# Reading a nanobody interface against RusA

The target is the crossover junction endodeoxyribonuclease RusA.

Target sequence: MKFVILGTLPGLNEYISAERSNRHSAAKMKKQMEYAIGMIARSQHRKAHFKRPVVMRYLWVEKDRRRDLDNVAFAKKFIQDAFVHAGILEGDGQRHIVGFTDSFSVDHKNPRVEIEIEEISHDL

Starting nanobody, numbered sequentially along the chain: EVQLVESGGGVVQPGGSLRLSCAASGFHVHQYLQHWVRQAPGKGPEWVSSIFNRHGYTLYADSVKGRFTISRDNSKNTLYLQMNSLRPEDTALYYCARTPEFWDIMEIWIVNDDYSSQGTLVTVSS

A model of the two together, with the target as the first chain:
């Protein structure tokens, strides 16, 4: 099952910079961003609810190669929290998310993140 | 002075069509992602569709795929939603929103009333 979030999500450096500016406003705006992510994702698959353990496969499509990949991939935290709050995932602990992969590409025209979620056949 | 003004709503029978418009002022749409969001009575907001600001890359909610088409006219600074094969469950207040291409955690469109508007009401009933 595949989800797509258009645009570029903030990474670690952007999040730290926002917290240094105003810790309370940054926390509120983080929740609002996660709500937006969750609403978009749930609307793409209205009945999506993974009760069994999953693997998360991220394709990070960046506008260019200027951001370090670990900074880019930090945004999975926002996505996973959003998917839990939207009811797509039961939780983000190791009982629920047993693994993830990160792949990276460049598209100057259409920056986005593609998220593929796959249930495993049984608990491993 | 950023403004988004929706129009084109109304009462229509099931199977009918409507075209919604969102006229933008105070900014150029080519620097932003643009969205349609709807809110049915007694429900939370539902994302409907998005279009990329430069290239016309489009996404749709599962419930509207194949029936709705998002588009824009950059020369008129206007976003459109062509709604075909309308159903009673499409009854909602429809509004447009924008986000920057890079998601600034300070500019979240769902909760930022500076960019929201009154919307345009679509009623689908017999």
């Amino acid at each position: 099952m595949k989800f797509v979030i258009l645009g570029t999500l903030p990474g670690l450096n952007e999040y730290i910079s926002a917290e240094r500016s105003n810790r309370h406003s940054a926390a509120k705006m983080k929740k609002q961003m996660e709500y937006a992510i969750g609403m978009i994702a749930r609307s793409q698959h209205r009945k999506a609810h993974f009760k069994r353990p999953v693997v998360m496969r991220y394709l990070w499509v960046e506008k260019d190669r200027r951001r370090d990949l670990d900074n880019v991939a930090f945004a999975k935290k926002f996505i996973q929290d959003a998917f839990v709050h939207a009811g797509i995932l039961e939780g983000d602990g190791q009982r629920h998310i047993v693994g993830f992969t990160d792949s990276f590409s460049v598209d100057h025209k259409n920056p986005r993140v593609e998220i593929e979620i796959e249930e495993i056949s049984h608990d491993l | 002075e950023v403004q988004l003004v929706e129009s084109g709503g109304g009462v229509v029978q099931p199977g009918g069509s409507l075209r919604l418009s969102c006229a933008a002022s105070g900014f150029h749409v080519h620097q932003y992602l643009q969205h349609w969001v709807r809110q049915a009575p007694g429900k939370g907001p539902e994302w409907v569709s998005s279009i990329f600001n430069r290239h016309g890359y489009t996404l749709y909610a599962d419930s509207v795929k194949g029936r709705f088409t998002i588009s824009r006219d950059n020369s008129k600074n206007t976003l459109y939603l062509q709604m075909n094969s309308l159903r009673p469950e499409d009854t909602a207040l429809y509004y447009c929103a924008r986000t920057p291409e890079f998601w600034d955690i300070m500019e979240i469109w769902i909760v930022n009333d500076d960019y929201s508007s009154q919307g345009t009401l679509v009623t689908v009933s017999s």

Every structure here is a model, and every verdict on binding is a prediction computed from it, not a measurement.

## Binder position 33 and the target's L6

Is L33→R predicted to weaken the interaction between the binder and the target? Yes, severely. In the starting design, our first template, the binder's L33 rests against L6 on a target strand. With arginine there, the nanobody cannot be placed reliably. A long, charged side chain is probably a poor partner for that nonpolar leucine, and the template stays as it is.

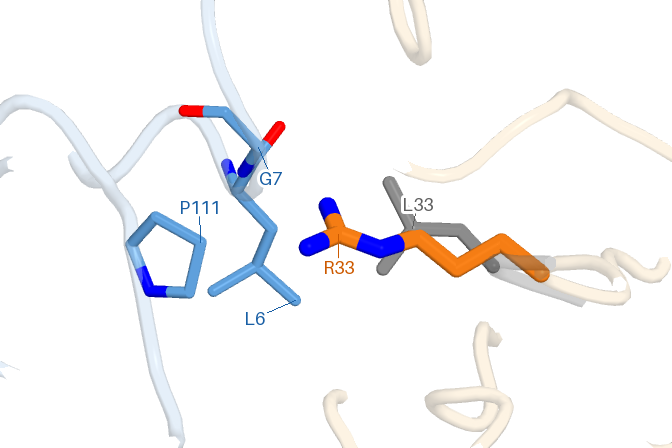
L33→R near the target's L6, G7 and P111, with the old side chain gray, the new one orange and target residues blue. In every panel, a dashed line is a polar contact in that particular model; the description keeps to bonds found in a majority of the models.

Is L33→I likely to make the binder stickier toward the target? Yes, it is predicted to be stickier. Isoleucine still touches the target's L6, and because it branches closer to the backbone than leucine does, it may fit the space better. Elsewhere, the binder's M106 picks up the target's N22, while its I108 and W109 lose the target's Q32 and M39, respectively, so the contacts alone do not settle the cause. This mutant becomes the template.

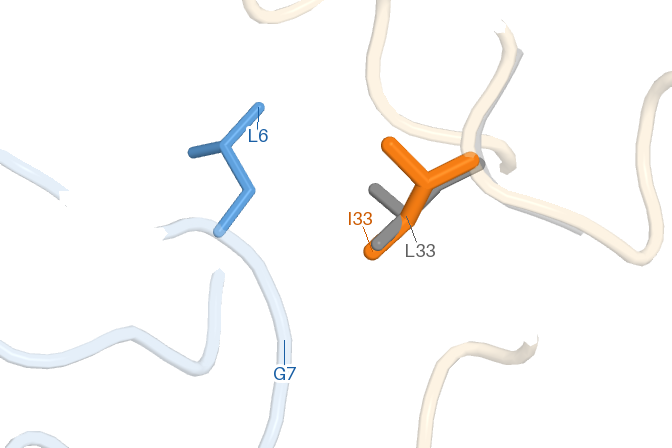
L33→I beside the target's L6 and G7.

## The long binder loop against the target's helices

Is the I108→N mutant predicted to bind the target more strongly? No, it appears to bind far more weakly. In the template, the binder's I108 lies against M33 on a target helix. Asparagine finds no lasting partner, and the contact between binder M106 and target N22 disappears too. A polar amide presumably gains little by leaving water to sit against methionine, so I108 stays.

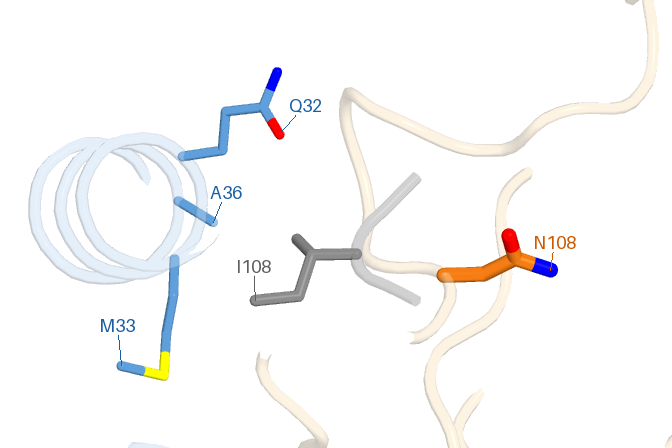
I108→N with the target's Q32, M33 and A36.

Is complex formation favoured or disfavoured by I105→S? It is strongly disfavoured in the prediction. The binder's I105 nestles among the target's P10, Y15, A18 and M29, a largely nonpolar group, whereas the serine mutant has no dependable docked arrangement. Serine may be too small and polar for this part of the loop. The template keeps I105.

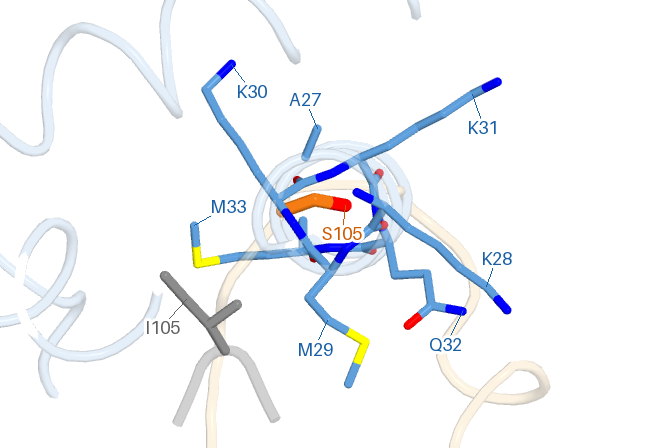
I105→S, overlaid on the template's pose, with the target's A27 through M33.

## The target loop around K109

What would you expect if H55→W were applied to the binder? Expect much weaker binding. The binder's H55 leans on K109 in a target loop, and with tryptophan the model no longer settles on a trustworthy complex. The larger double ring may be hard to accommodate here, although no reliable structure shows a clash. H55 remains.

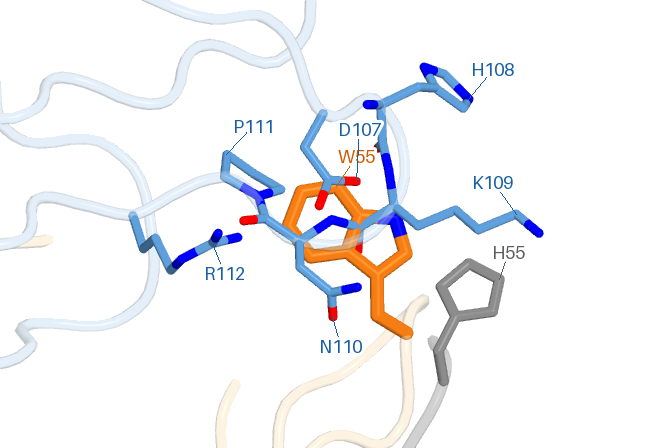
H55→W, overlaid on the template's pose, with the target's D107 through R112.

## The target loop around T8

Does F102→E weaken the modelled interaction? Yes, by a wide margin. The ring of the binder's F102 covers the target's T8, P10 and E14, but the glutamate mutant's placement is uncertain. The mutation removes a broad nonpolar surface and would bring a negative charge near the target's acidic E14. Either could hurt, and it is not carried forward.

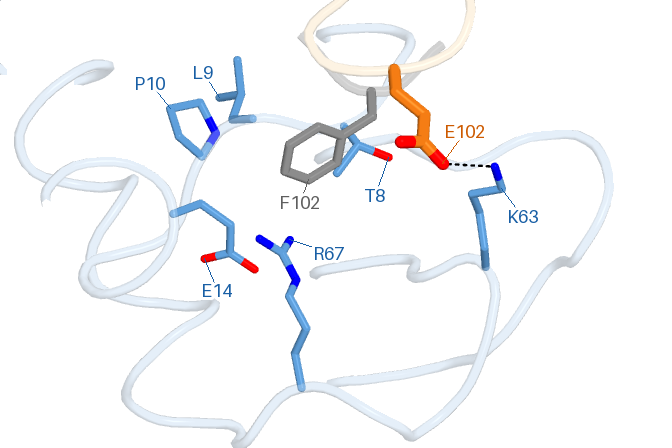
F102→E among the target's T8, P10, E14, K63 and R67.

Is W103→H likely to make the binder stickier? No, it is predicted to be far less sticky. The binder's W103 sits between the target's I5, G7, T8 and L9 and its helical M33, A36 and I37. It also hydrogen-bonds to the backbone of target L6, while its own backbone pairs with that of target T8. Histidine yields no convincing complex, plausibly because its small ring cannot span both surfaces. W103 stays.

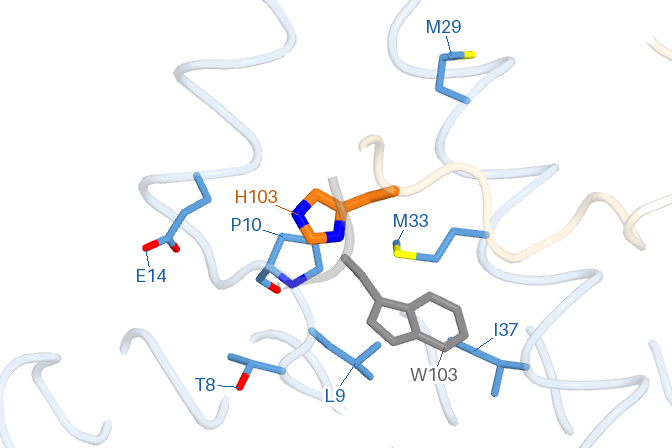
W103→H, overlaid on the template's pose, near the target's T8, L9, M33 and I37.

Is the F102→D mutant predicted to bind more strongly? No, it appears much weaker and is set aside. Aspartate holds none of phenylalanine's contacts with the target's T8, P10 and E14, and the nanobody shifts position. The binder's E101 and M106 lose the target's P111 and N22, respectively. Binder R54 also moves away from the like-charged target K63, but any relief is insufficient. Together with the glutamate result, this suggests that an acid cannot replace the ring.

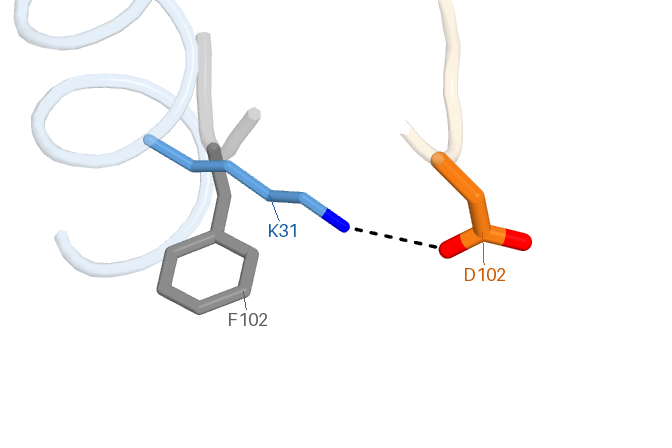
F102→D, with the template overlaid on the new pose, near the target's K31.

## Binder side chains around the target's L6 and N110, and off the contact surface

Does F52→Y favour or disfavour complex formation? It is predicted to favour it. Tyrosine keeps the ring's contacts with the target's L6, N110 and P111, adding a hydroxyl but no evident hydrogen bond. The binder's R54 no longer sits close to the target's K63, which may ease repulsion between positive charges, though binder M106 also loses target N22. The cause is uncertain, but Y52 joins I33 in the template.

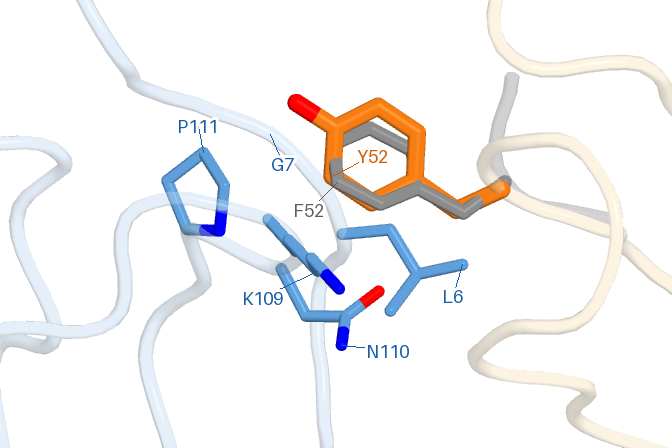
F52→Y beside the target's L6, G7, K109, N110 and P111.

What should you expect from Y32→E? Expect roughly unchanged binding. Neither tyrosine nor glutamate at binder position 32 touches the target consistently, which probably explains why such a large chemical change matters so little. The binder's I110 loses its contact with the target's A36 at no clear cost. The template retains Y32.

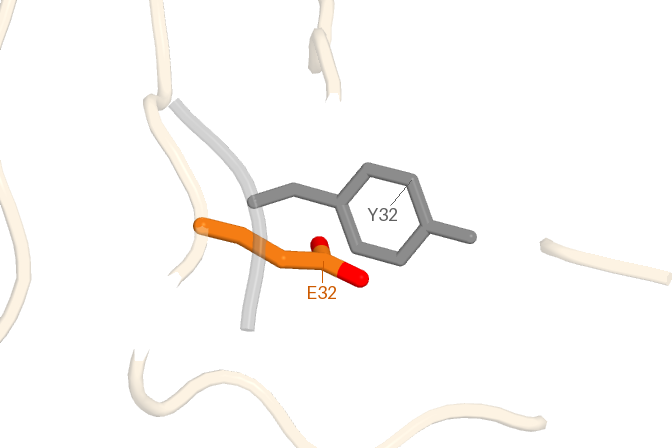
Y32→E, with no target residue close enough to be drawn.

Is Y57→S predicted to weaken the interaction? Yes, it weakens it. The binder's Y57 lies across the target's L6, N110 and R112, while serine makes only a hydrogen bond to N110. The binder's W109 gains contacts with the target's A36 and I40, yet these and the new bond apparently do not repay the loss of tyrosine. Y57 stays.

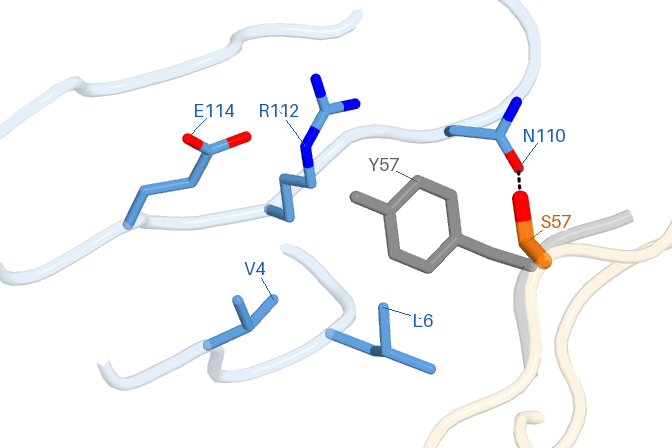
Y57→S with the target's V4, L6, N110, R112 and E114.

Is Y57→F likely to make the binder stickier? No, the prediction is that it is less sticky. Phenylalanine reaches the same target residues, L6, N110 and R112, although binder I110 loses target A36. Tyrosine's hydroxyl may suit the polar surroundings of the asparagine and arginine, but the local contacts do not explain the difference. The template is unchanged.

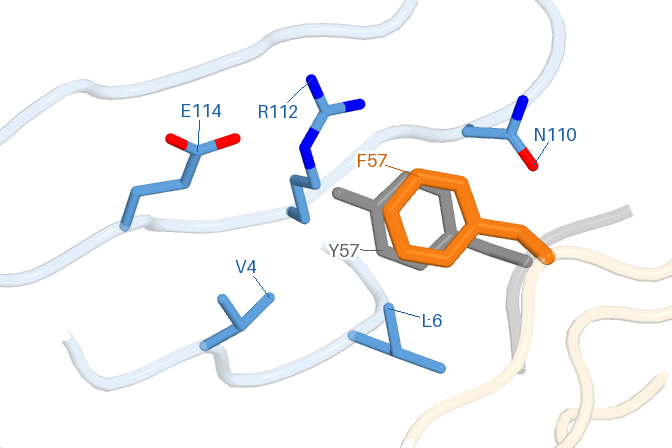
Y57→F with the target's V4, L6, N110, R112 and E114.

## Between the target's T8 loop and its helix

Is the W103→G mutant predicted to bind more strongly? No, it appears far weaker. Glycine removes the entire side chain that bridges from the target's I5 and L9 to its M33, A36 and I37, and no reliable binding position emerges. Glycine could in principle keep the backbone hydrogen bond to target T8, but the ring is probably needed to hold the binder loop there. W103 is retained.

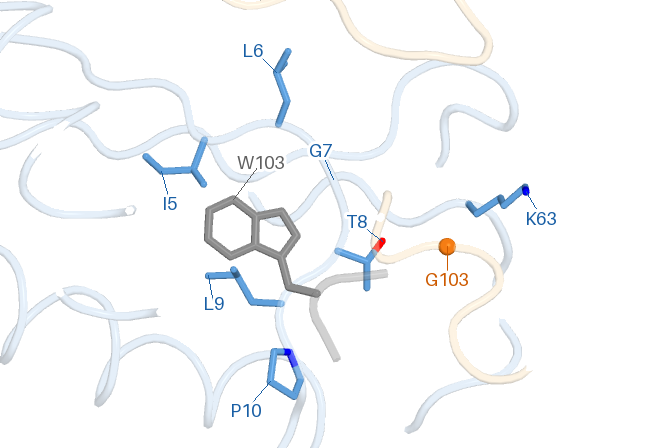
W103→G, overlaid on the template's pose, with the target's I5 through P10 and K63.

## The rim near the target's N110

Is complex formation favoured or disfavoured by N53→F? Neither, as far as the model can tell. Binder position 53 has no persistent target partner with either side chain. Nearby, binder Y52 gains a hydrogen bond to the backbone of target G7, while binder Y57 loses target R112, changes that may offset each other. Extra nonpolar surface seems of little use without something to rest on, and N53 stays.

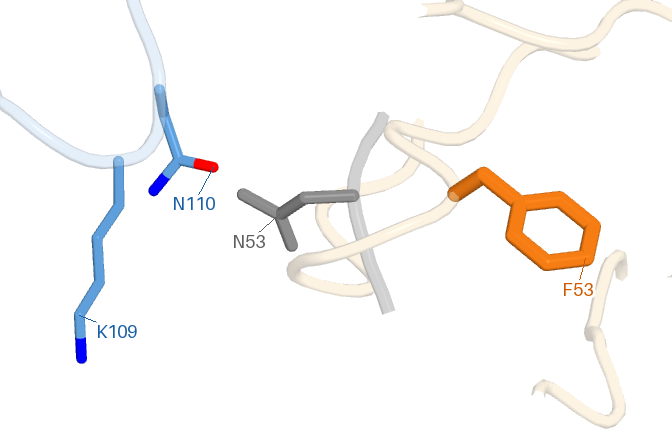
N53→F near the target's K109 and N110.

## The long binder loop near the target's T8 and P10

What would you expect if the binder carried I105→L? Expect about the same binding. In this template, I105 touches the target's P10, Y15, A26 and M29, whereas leucine makes no consistent contact, so the contacts do not account for the tie. Set beside the serine result, it suggests that nonpolar bulk matters here more than any particular contact. With no clear gain, the template keeps I105.

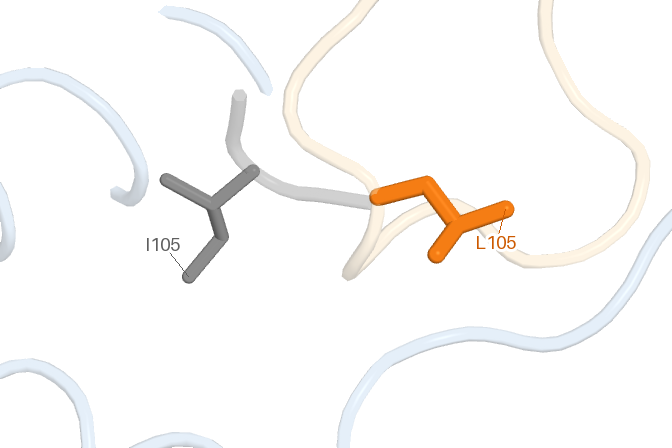
I105→L, with the template overlaid on the new pose and no target residue close enough to be drawn.

Does W103→Q weaken the predicted interaction? Yes, greatly. Of tryptophan's partners, glutamine touches only the target's T8, and the hydrogen bonds to the target backbone are gone. The losses spread: binder D62 gives up a hydrogen bond to the backbone of target R46, and binder F102 and I105 lose target E14 and M29, respectively. Glutamine, like histidine, can donate a hydrogen bond, so that ability alone seems no substitute for the large, flat ring. W103 remains.

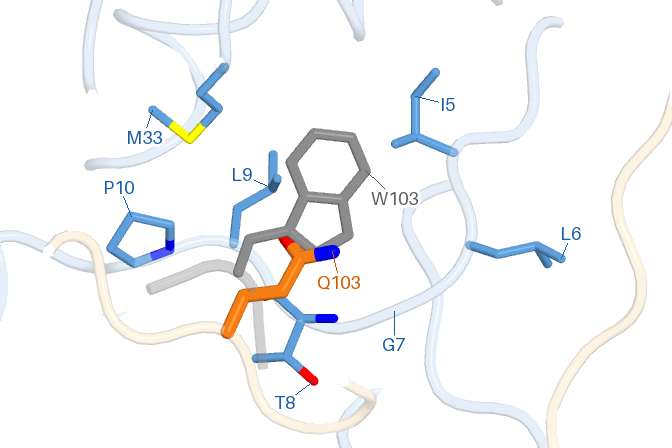
W103→Q with the target's I5 through P10 and M33.

## Binder position 57 and the target's strands

Is Y57→N likely to make the binder stickier? No, it is expected to be less sticky. Asparagine touches the target's N110 and hydrogen-bonds to it, but gives up tyrosine's contacts with the target's L6 and R112. Since serine and phenylalanine also fall short, the position appears to prefer a ring and a polar tip together. Y57 is kept.

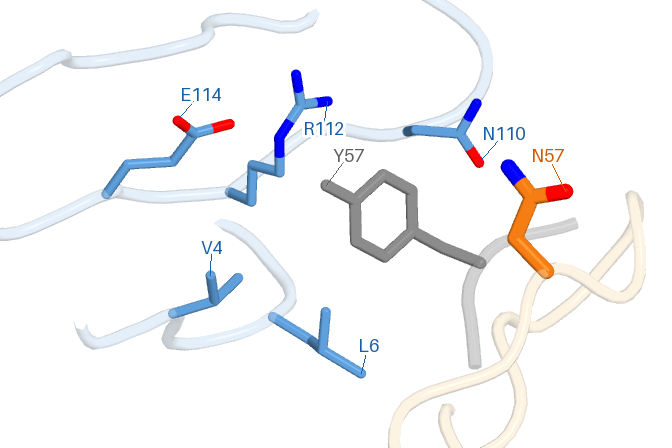
Y57→N with the target's V4, L6, N110, R112 and E114.

## The interface as a whole

The best design in this series carries L33→I and F52→Y, and is predicted to bind far better than the starting nanobody, with a confidently modelled interface.

Its sequence is: EVQLVESGGGVVQPGGSLRLSCAASGFHVHQYIQHWVRQAPGKGPEWVSSIYNRHGYTLYADSVKGRFTISRDNSKNTLYLQMNSLRPEDTALYYCARTPEFWDIMEIWIVNDDYSSQGTLVTVSS

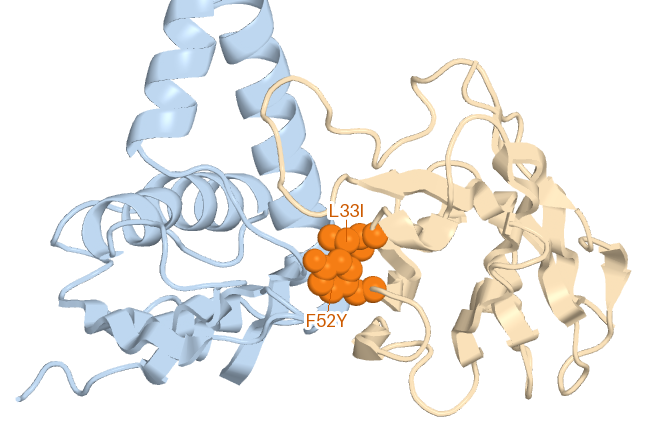
The final complex, with the target pale blue, the binder pale orange and the binder's changed side chains, I33 and Y52, as orange spheres.

The predictions favour a binder whose long loop brings large nonpolar side chains to the target's T8 loop and neighbouring helices. That means tryptophan at binder position 103, phenylalanine at 102, isoleucine or leucine at 105, and isoleucine at 108. Around the target's L6 and N110, they favour isoleucine at binder position 33 and tyrosines at 52 and 57.

Other modelled contacts support these, though no mutant tests them. The binder's W47 lies on the target's M39, I40, S43 and Q44, and its D62 and E101 form salt bridges with the target's R46 and K63, respectively.

The predictions argue against arginine at binder position 33, acids at 102, smaller residues at 103, small polar residues at 105 or 108, and tryptophan at 55. They also disfavour removing either the ring or the hydroxyl of binder Y57, even in exchange for a new hydrogen bond. At binder positions 32 and 53, which lack steady partners on the target, the mutations tried make little predicted difference.